# VH and VL mutations against a bacterial antibiotic biosynthesis monooxygenase

The target is an antibiotic biosynthesis monooxygenase from Bacteria, and the sequence may be one domain of it.

Target sequence: MTRQHHHVTLTPQPDKIDEARELIMQCEERVSARRKENGPRSWFASFDPDRKQFHIEALFDNDAAVAFHQNNIKDIVGAFGTMMAARPETVIRHVICAAQPPSN

Starting design, an antibody Fv with each chain numbered sequentially from its first residue: VH: EVQLVESGGGLVQPGGSLRLSCAASGFTYGSDVDHWVRQAPGKGLEWVAYIVTPIGKTSYADSVKGRFTISADTSKNTAYLQMNSLRAEDTAVYYCARIDYGLLPPIGSESYEDSDYWGQGTLVTVSS VL: DIQMTQSPSSLSASVGDRVTITCRASQSVSDYLAWYQQKPGKAPKLLIYSASSLQSGVPSRFSGSRSGTDFTLTISSLQPEDFATYYCQQRYDGISTFGQGTKVEIK

Modelled complex:
Amino acid sequence: MTRQHHHVTLTPQPDKIDEARELIMQCEERVSARRKENGPRSWFASFDPDRKQFHIEALFDNDAAVAFHQNNIKDIVGAFGTMMAARPETVIRHVICAAQPPSN
Amino acid sequence: EVQLVESGGGLVQPGGSLRLSCAASGFTYGSDVDHWVRQAPGKGLEWVAYIVTPIGKTSYADSVKGRFTISADTSKNTAYLQMNSLRAEDTAVYYCARIDYGLLPPIGSESYEDSDYWGQGTLVTVSS
Amino acid sequence: DIQMTQSPSSLSASVGDRVTITCRASQSVSDYLAWYQQKPGKAPKLLIYSASSLQSGVPSRFSGSRSGTDFTLTISSLQPEDFATYYCQQRYDGISTFGQGTKVEIK
């Protein structure tokens, strides 16, 4: 089965950028804490200072890994519903190749 | 089946206290946010408070700040509204609601619709 | 503090009429605007989310639109079950502010 690449774009309200950053960092902590159980093979977040947007990029082996990840972070995601300037965008692509270091 | 049931309403004197409960069934805690919304007799809807559990983020309407406290017990799938220093203008039907802002798409989807669940309401009457 | 100004406060209409209800936000709320229907003694029912998206199970005679901070709920051909009170709600910030409501009554 082809691995999935999920790209999430978050556009927080201008006065909520630091709060959104803190919540994204909490998501990273949960991903890292359960890395050996299930969830994404790779997960990272970056900030675009020109557009004031966060970008989250994740690689998943299958739908079960996506479901595990969503359940792992769902309450934090609920908090984003109180602070966004635009509806978050999700784009899903199929991975064709990746040159990454081992996940451990 | 998903359901929300409010309880704890009743008649109370000004300055008194009540604790409302919102018991949820058929849910697991997710990306939704627990709200309290009230409606005075013959009037419109007024948002009161929300809580995002388990991280504990809360917010209150100015009209209730310092008097009302929202909380939740995720092990009981129940949200609470502690109402202190009640006034006649607090008389209303109190609804609990869970609002899912559509931020976690179903597996294989890039989008997800918003959804709401509302209880039937519990009446609070503040009268001497 | 986002204020939602809803108009009219009430209207009378006949079955088959086109009904338009408006809501203005005091500042941009993006597309985070919902429309609710409420019948006496019942909890509100979500009709429209994201300004123009029809909730599942809601008849297609209901539609929503946005122009800047102005939002419109339209009922293209009023039915007997549509006599109710309608509210807009901004969902942009955690303070979910409602409009004051529009009561739609039978003429």

Structures and outcomes alike were computed: each mutant was judged on its modelled complex with the target, and nothing was measured.

## CDR-H1, CDR-H3 and the light-chain contacts

The first mutant combined VH Tyr29His in CDR-H1 with VL Ser30Ala in CDR-L1. It was predicted to bind worse than the working design, at this point the starting design, which stayed in place. Tyr29 had bonded to target Lys74 through its backbone, while the side chain of Ser30 had hydrogen-bonded to the backbone of target Ala85. Alanine cannot make that second bond, which may have contributed. The mutant's own pose was not reliable enough to show new contacts, and the two mutations were not separated.

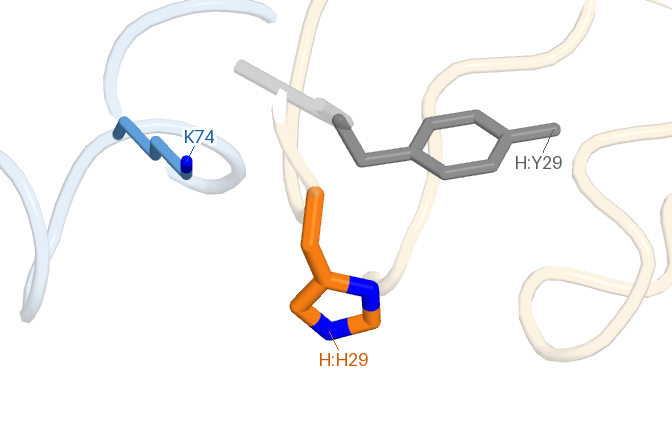
VH Tyr29His laid onto the earlier design's pose, with the old side chain in gray, the new one in orange and target Lys74 in blue. Throughout, dashed lines are the polar contacts of just the one model drawn; a bond that most other predictions lack is treated as absent in the text.

Two neighbors in CDR-H3 changed together in the next mutant, VH Ile107Leu and VH Gly108Trp. Predicted affinity decreased by a large margin, and the working design was kept. Ile107 had sat against target Asp63, Val66 and Ala67, whereas Gly108 only grazed target Ile92. Replacing glycine with the largest side chain may have demanded room that was not there. The model placed neither new residue dependably, so this remains a guess.

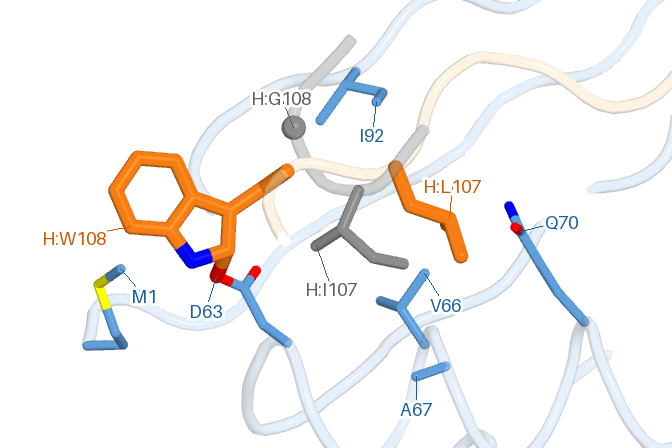
VH Ile107Leu and Gly108Trp, with target Met1, Asp63, Val66, Ala67, Gln70 and Ile92.

VH Ser31Thr in CDR-H1 was then paired with VL Ser50Pro in CDR-L2. This mutant was predicted to bind much worse and was set aside. Ser31 had made only slight contact with target Lys74, Val77 and Gly78. Ser50 had hydrogen-bonded to target Arg87, and a proline side chain has no polar group to replace that bond, a plausible part of the loss. No trustworthy pose was available to test the idea, and the share of each mutation is unknown.

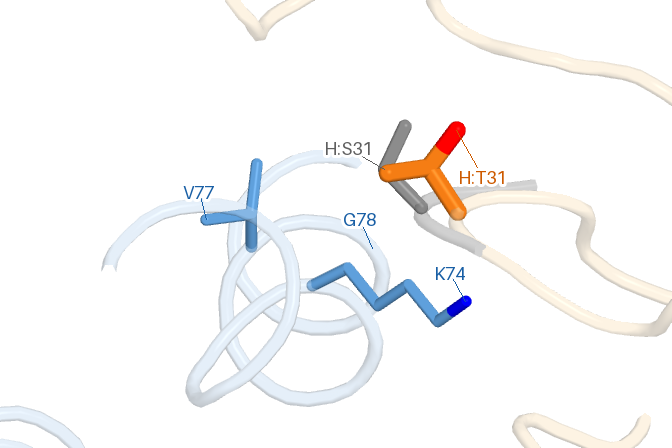
VH Ser31Thr, with target Lys74, Val77 and Gly78.

The following mutant carried VH Ile55Lys in CDR-H2 and VH Ile107Val in CDR-H3. Its predicted affinity was lower, and the working design did not change. Ile55 had lightly touched a mixed group of target residues: Leu23, Gln26, Arg30, Asp75, Ile76 and Ala79. Lysine could be drawn to Asp75 but repelled by Arg30. At position 107, valine is smaller than isoleucine and might fill the space by Asp63, Val66 and Ala67 less well. The uncertain pose settles neither point.

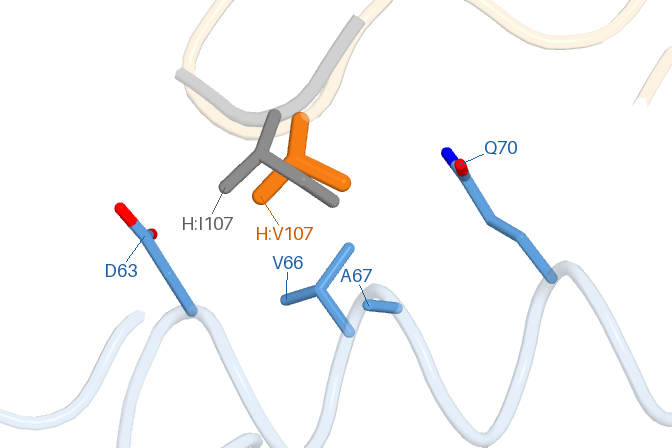
VH Ile107Val, with target Asp63, Val66, Ala67 and Gln70.

VH Ser31Glu and VH Glu110His came next, one in CDR-H1 and the other in CDR-H3. Together they were predicted to bind far worse, so neither was carried forward. Glu110 had packed on target Thr90, Val91 and Ile92, and its side chain had hydrogen-bonded to the backbone of Ile92. Histidine differs in both shape and charge and may not have reproduced that pairing. Glutamate at 31 placed a negative charge near target Lys74, but any attraction did not rescue the pair. The mutant's contacts could not be modelled with confidence.

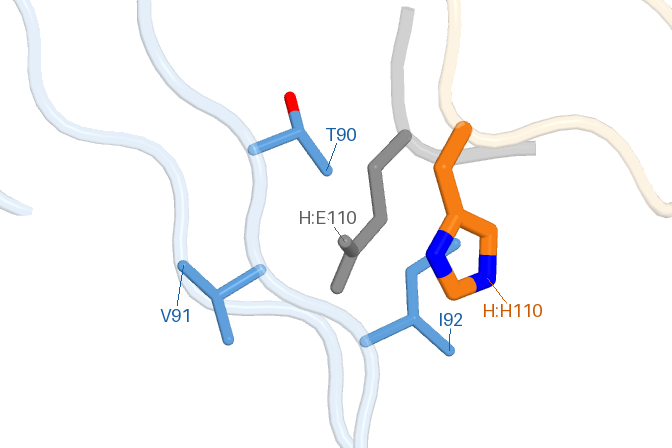
VH Glu110His, with target Thr90, Val91 and Ile92.

A single mutation in CDR-H3, VH Tyr101Arg, followed. It was predicted to weaken binding, and Tyr101 stayed. The tyrosine had packed on target Gly81, while its backbone had hydrogen-bonded to target Arg87. Arginine gives up the aromatic ring and brings a positive charge toward the positively charged Arg87, so repulsion is a reasonable inference. The pose was too uncertain to confirm it.

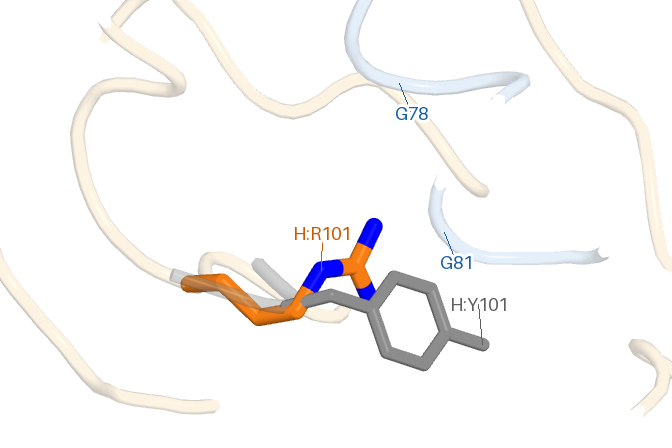
VH Tyr101Arg laid onto the earlier design's pose, with target Gly78 and Gly81.

## The surface around Arg87 and Phe80

In CDR-L1, VL Tyr32Phe removed one hydroxyl group. Predicted affinity increased, and Phe32 entered the working design. Tyr32 had packed on target Met84, Ala86 and Arg87 and hydrogen-bonded to the backbone of Ala86 and Arg87. Phenylalanine lost those bonds but kept the packing and added Ala85. Since this was the only change, the model evidently favored the less polar ring here, perhaps because the surroundings are largely nonpolar.

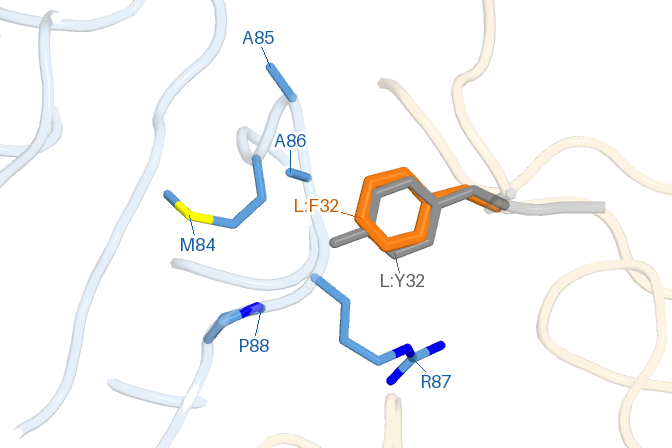
VL Tyr32Phe, with target Met84, Ala85, Ala86, Arg87 and Pro88.

VH Leu103Phe, in CDR-H3, was made on that background. The mutant was predicted to bind better and became the working design. Leu103 had packed on target Val77, Phe80 and Pro88. Phe103 kept Phe80 and Pro88, gave up Val77, and reached Gly81, Met84 and Arg87. Nearby, VH Tyr112 no longer packed on Arg87. A broad aromatic ring probably suits this surface, which includes another aromatic residue, better than leucine does.

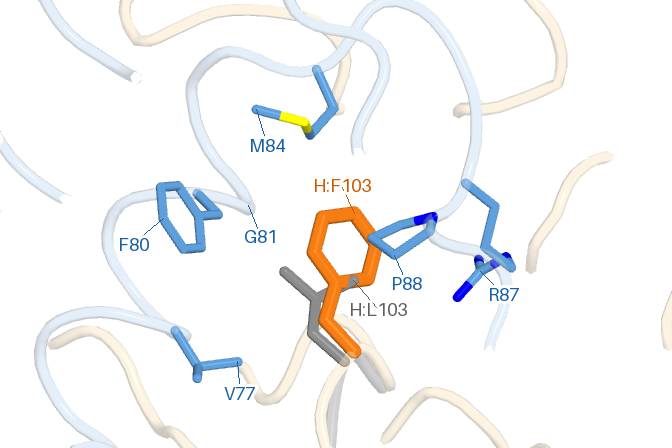
VH Leu103Phe, with target Val77, Phe80, Gly81, Met84, Arg87 and Pro88.

## CDR-H2 beside Asp75, and CDR-H3 beside Gln70

The next mutant joined VH Pro54Gly in CDR-H2 to VL Asp93Asn in CDR-L3. It was predicted to bind better, and both mutations were carried forward. Pro54 had packed on target Asp75, which Gly54 scarcely reached. Asn93 kept the same faint contact with target Gln13 and Thr82 that Asp93 had made, now without a negative charge. Elsewhere, VH Lys57 came to pack on Thr82. The contacts give no clear reason for the gain, and it cannot be assigned to either mutation.

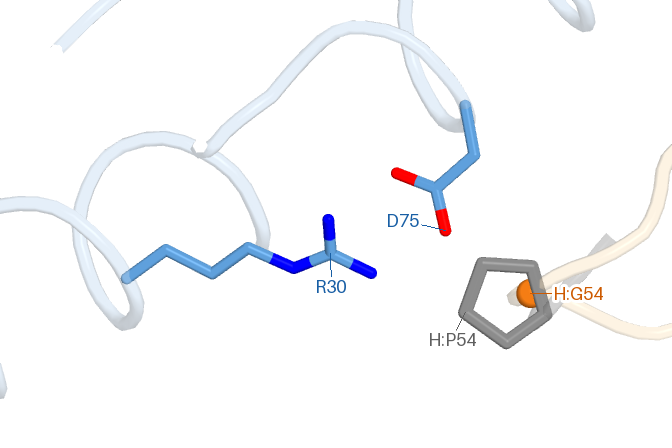
VH Pro54Gly, with target Arg30 and Asp75.

VH Leu104Phe was tested alone in CDR-H3. It was predicted to bind worse, and Leu104 was retained. Both side chains packed on target Gln70, Lys74 and Val77, and phenylalanine added Ile73. VH Phe103 also gained packing on Val77, and VH Lys57 exchanged its packing on Thr82 for a hydrogen bond. Against this, the backbone of VH Pro105 lost its hydrogen bond to Gln70. More contact did not mean a better prediction; the larger ring may simply fit this site less comfortably.

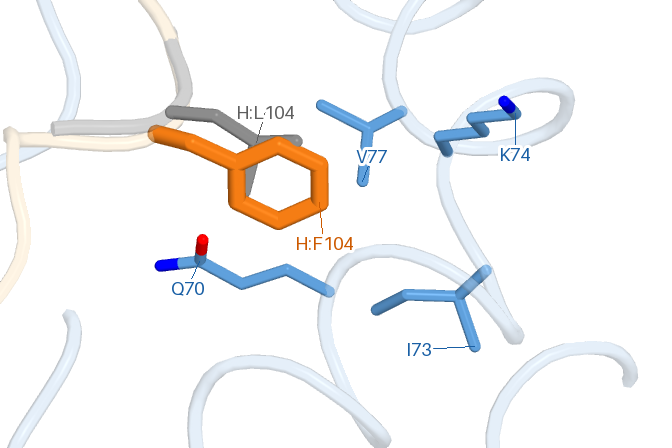
VH Leu104Phe, with target Gln70, Ile73, Lys74 and Val77.

VH Leu104Phe was then combined with its neighbor VH Pro105Val. The pair was predicted to bind much worse than the working design, which was kept. Phe104 made the same contacts as when tested alone. Val105 matched Pro105, with a backbone hydrogen bond to Gln70 and packing on Thr90. Keeping that bond therefore did not rescue Phe104. VH Tyr112 gained a hydrogen bond to Arg87, but VH Glu110 lost its packing on Thr90 and Val91, which might account for some of the drop.

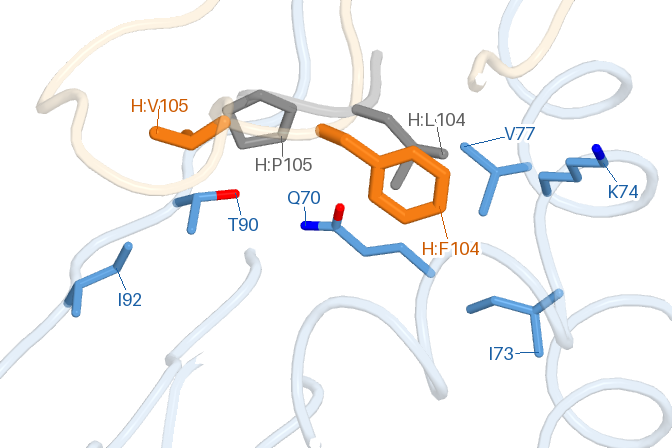
VH Leu104Phe and Pro105Val, with target Gln70, Ile73, Lys74, Val77, Thr90 and Ile92.

VH Thr53Pro in CDR-H2 and VH Asp114Glu in CDR-H3 were made together. Predicted affinity increased, and the working design took up both. Pro53 touched target Asp75 as lightly as Thr53 had. Glu114 preserved the salt bridge to Arg87 and also packed on it, as might be expected of the same charge on a longer side chain. The backbones of VH Tyr29 and VH Ile55 gained hydrogen bonds to Lys74 and Asp75, and Ile55 also packed on Asp75. VL Phe32 lost its packing on Met84. The two mutations were not tested apart.

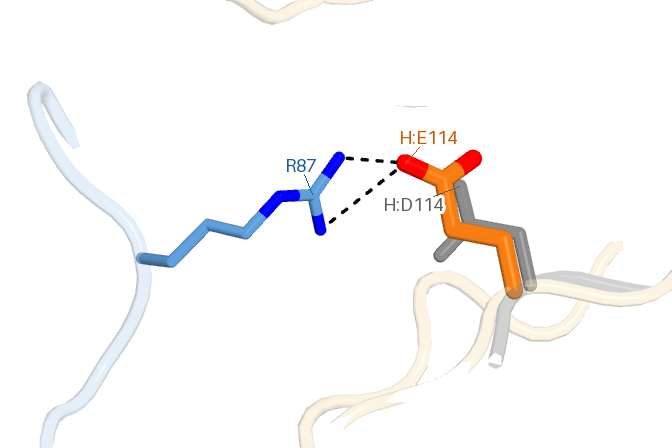
VH Asp114Glu, with target Arg87.

## CDR-H2 and CDR-H3 against the strand and helix

VH Gly54Ile and VH Glu110Ile placed isoleucine in two separate loops. The mutant was predicted to bind worse and was not adopted. Ile54 packed on target Asp75, a charged partner for an oily side chain. Ile110 still packed on Thr90 and Ile92 but lost Val91 and the hydrogen bond to the backbone of Ile92. VH Lys57 gained packing on Met83, while VH Val52 lost Gly78 and the Ile55 backbone lost its bond to Asp75. Losing a polar partner at position 110 may have mattered, though the pair leaves this open.

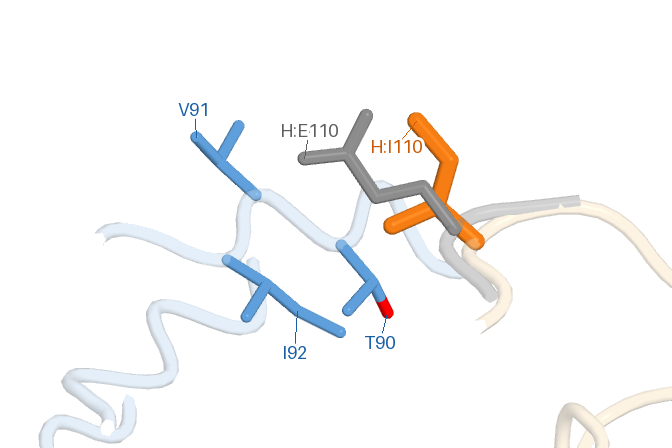
VH Glu110Ile, with target Thr90, Val91 and Ile92.

VH Val52Tyr, a single mutation in CDR-H2, had a large unfavorable effect on predicted affinity, so valine remained. Val52 had packed on target Gly78 and Ala79. Tyr52 kept both, packed on Thr82 and formed hydrogen bonds with it, including one to its backbone. Around it, however, VH Ser31 lost Val77, VH Val33 lost Gly78, and the Ile55 backbone lost its bond to Asp75, although VL Phe32 regained Met84. The bulky ring probably disturbed more than it added.

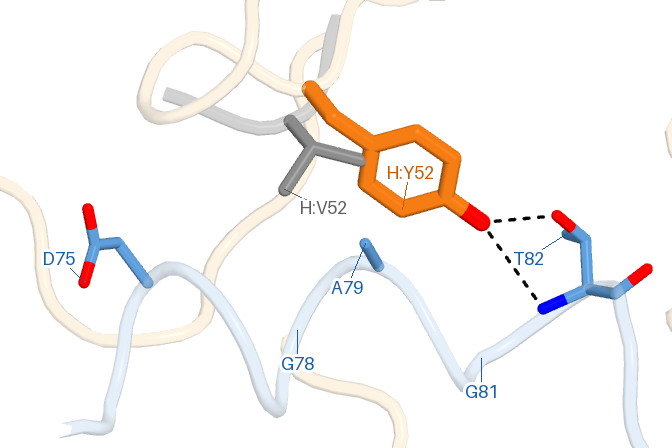
VH Val52Tyr, with target Asp75, Gly78, Ala79, Gly81 and Thr82.

VH Val33His in CDR-H1 and VL Tyr92Gln in CDR-L3 formed the next mutant. It was predicted to bind far worse, and the working design stood. His33 still packed on target Gly78 and added a hydrogen bond to its backbone. Gln92 kept its packing on target Gln13 but lost the backbone hydrogen bond to that residue and the packing on Ala85. VL Phe32 gained Met84, while VH Val52 lost Gly78 and the Ile55 backbone lost its bond to Asp75. Loss of the aromatic ring at 92 may have hurt, but His33 cannot be excluded.

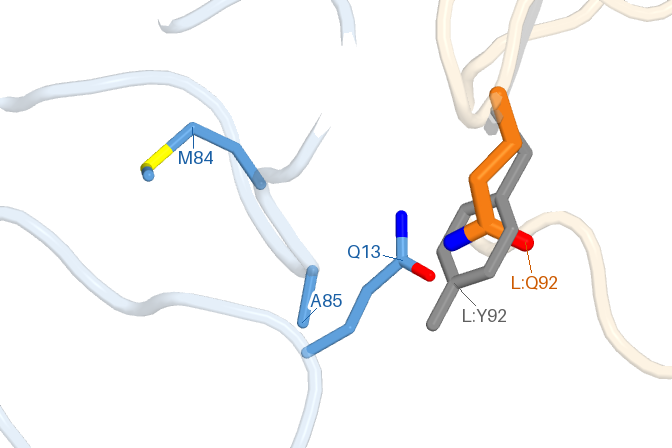
VL Tyr92Gln, with target Gln13, Met84 and Ala85.

VH Gly30Gln in CDR-H1 accompanied VH Ile107Trp in CDR-H3. Predicted affinity decreased, and both original residues were kept. Gln30 brushed target Lys74 no more closely than Gly30 had. Trp107 held its contact with Asp63 but lost Val66 and Ala67, so the large ring may be too big for a place that isoleucine filled. That is the likelier source of the decline, not a proven one.

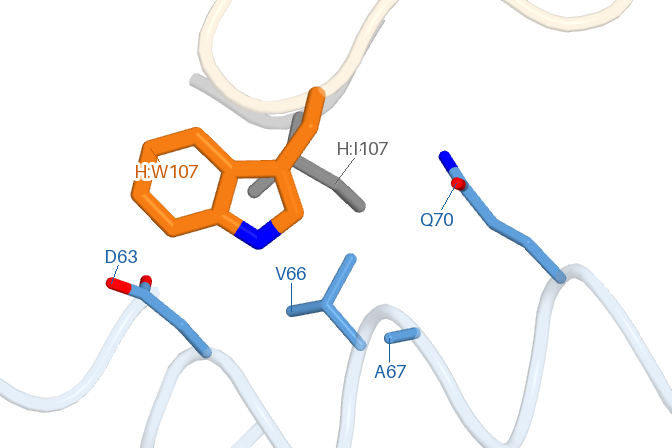
VH Ile107Trp, with target Asp63, Val66, Ala67 and Gln70.

VH Ser31Val in CDR-H1 was joined by VH Phe103Tyr in CDR-H3. This mutant was predicted to bind much worse, and the working design was left unchanged. Val31 broadened the packing from Val77 alone to Lys74, Val77 and Gly78. Tyr103 kept Phe80, Gly81 and Pro88 but lost Met84, which VL Phe32 now touched instead. The Ile55 backbone also lost its bond to Asp75. An added hydroxyl may be unwelcome on this mostly nonpolar surface, though valine could share the blame.

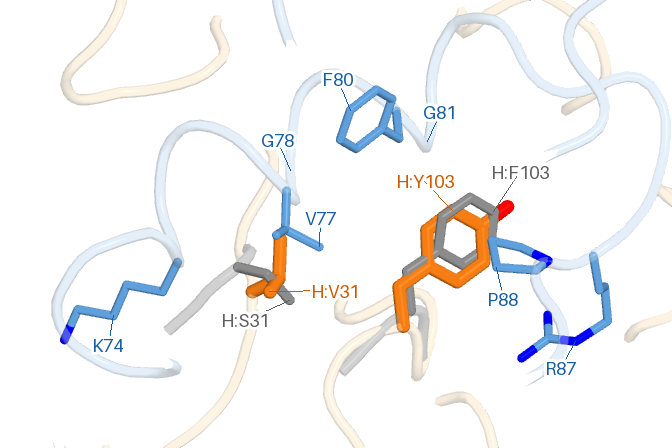
VH Ser31Val and Phe103Tyr, with target Lys74, Val77, Gly78, Phe80, Gly81, Arg87 and Pro88.

## The final design

The best design overall carried VH Thr53Pro, Pro54Gly, Leu103Phe and Asp114Glu, with VL Tyr32Phe and Asp93Asn. It was predicted to bind far better than the starting design.

Final design: VH: EVQLVESGGGLVQPGGSLRLSCAASGFTYGSDVDHWVRQAPGKGLEWVAYIVPGIGKTSYADSVKGRFTISADTSKNTAYLQMNSLRAEDTAVYYCARIDYGFLPPIGSESYEESDYWGQGTLVTVSS VL: DIQMTQSPSSLSASVGDRVTITCRASQSVSDFLAWYQQKPGKAPKLLIYSASSLQSGVPSRFSGSRSGTDFTLTISSLQPEDFATYYCQQRYNGISTFGQGTKVEIK

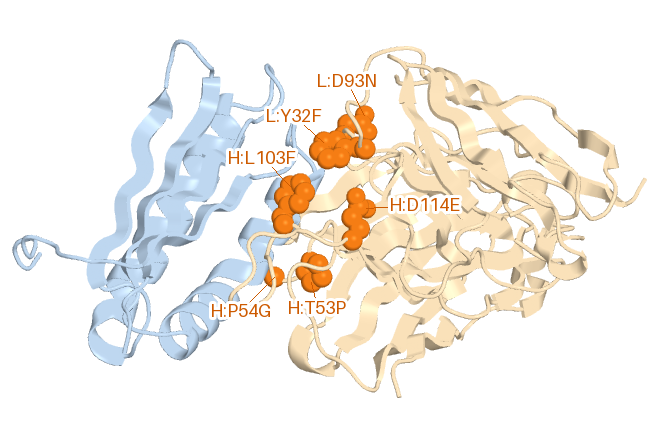
The whole final complex, with the target in pale blue, the binder in pale orange and the side chains that differ from the start as orange spheres.

## What this target wants from a binder

The predictions favor an aromatic, nonpolar contact around target Phe80, Gly81, Met84 and Pro88. Phenylalanine at VH 103 was preferred to leucine, while tyrosine there fared badly in a paired mutant. At VL 32, phenylalanine was preferred to tyrosine even though hydrogen bonds were lost. Tyrosine was preferred to arginine at VH 101, close to Arg87.

Arg87 itself appears to favor a negative partner. Aspartate and glutamate at VH 114 both formed the salt bridge, and the longer glutamate came with a predicted gain shared with Thr53Pro. Glutamate at VH 110 is worth keeping beside Thr90, Val91 and Ile92, since histidine and isoleucine both appeared in weaker predicted binders, each alongside another mutation.

Along the helix, medium-sized aliphatic side chains are favored: leucine at VH 104 near Gln70, Lys74 and Val77, and valine at VH 52 near Gly78 and Ala79. Larger rings at either position lowered predicted affinity even when they added contacts. Isoleucine at VH 107 seems to suit Asp63, Val66 and Ala67; leucine, valine and tryptophan all came with predicted losses, but never alone.

Near Asp75, glycine at VH 54 is a sensible choice, though its support comes only from paired mutations. Serine at VH 31 is also best left alone: threonine, glutamate and valine each appeared in a much weaker predicted binder, always with a second change. The same caution covers VL Ser30, Ser50 and Tyr92, whose replacements were tested only in pairs.

By these predictions, the main things to avoid are extra bulk where the fit is already close, positive charge near Arg87, and the assumption that more contacts mean higher predicted affinity.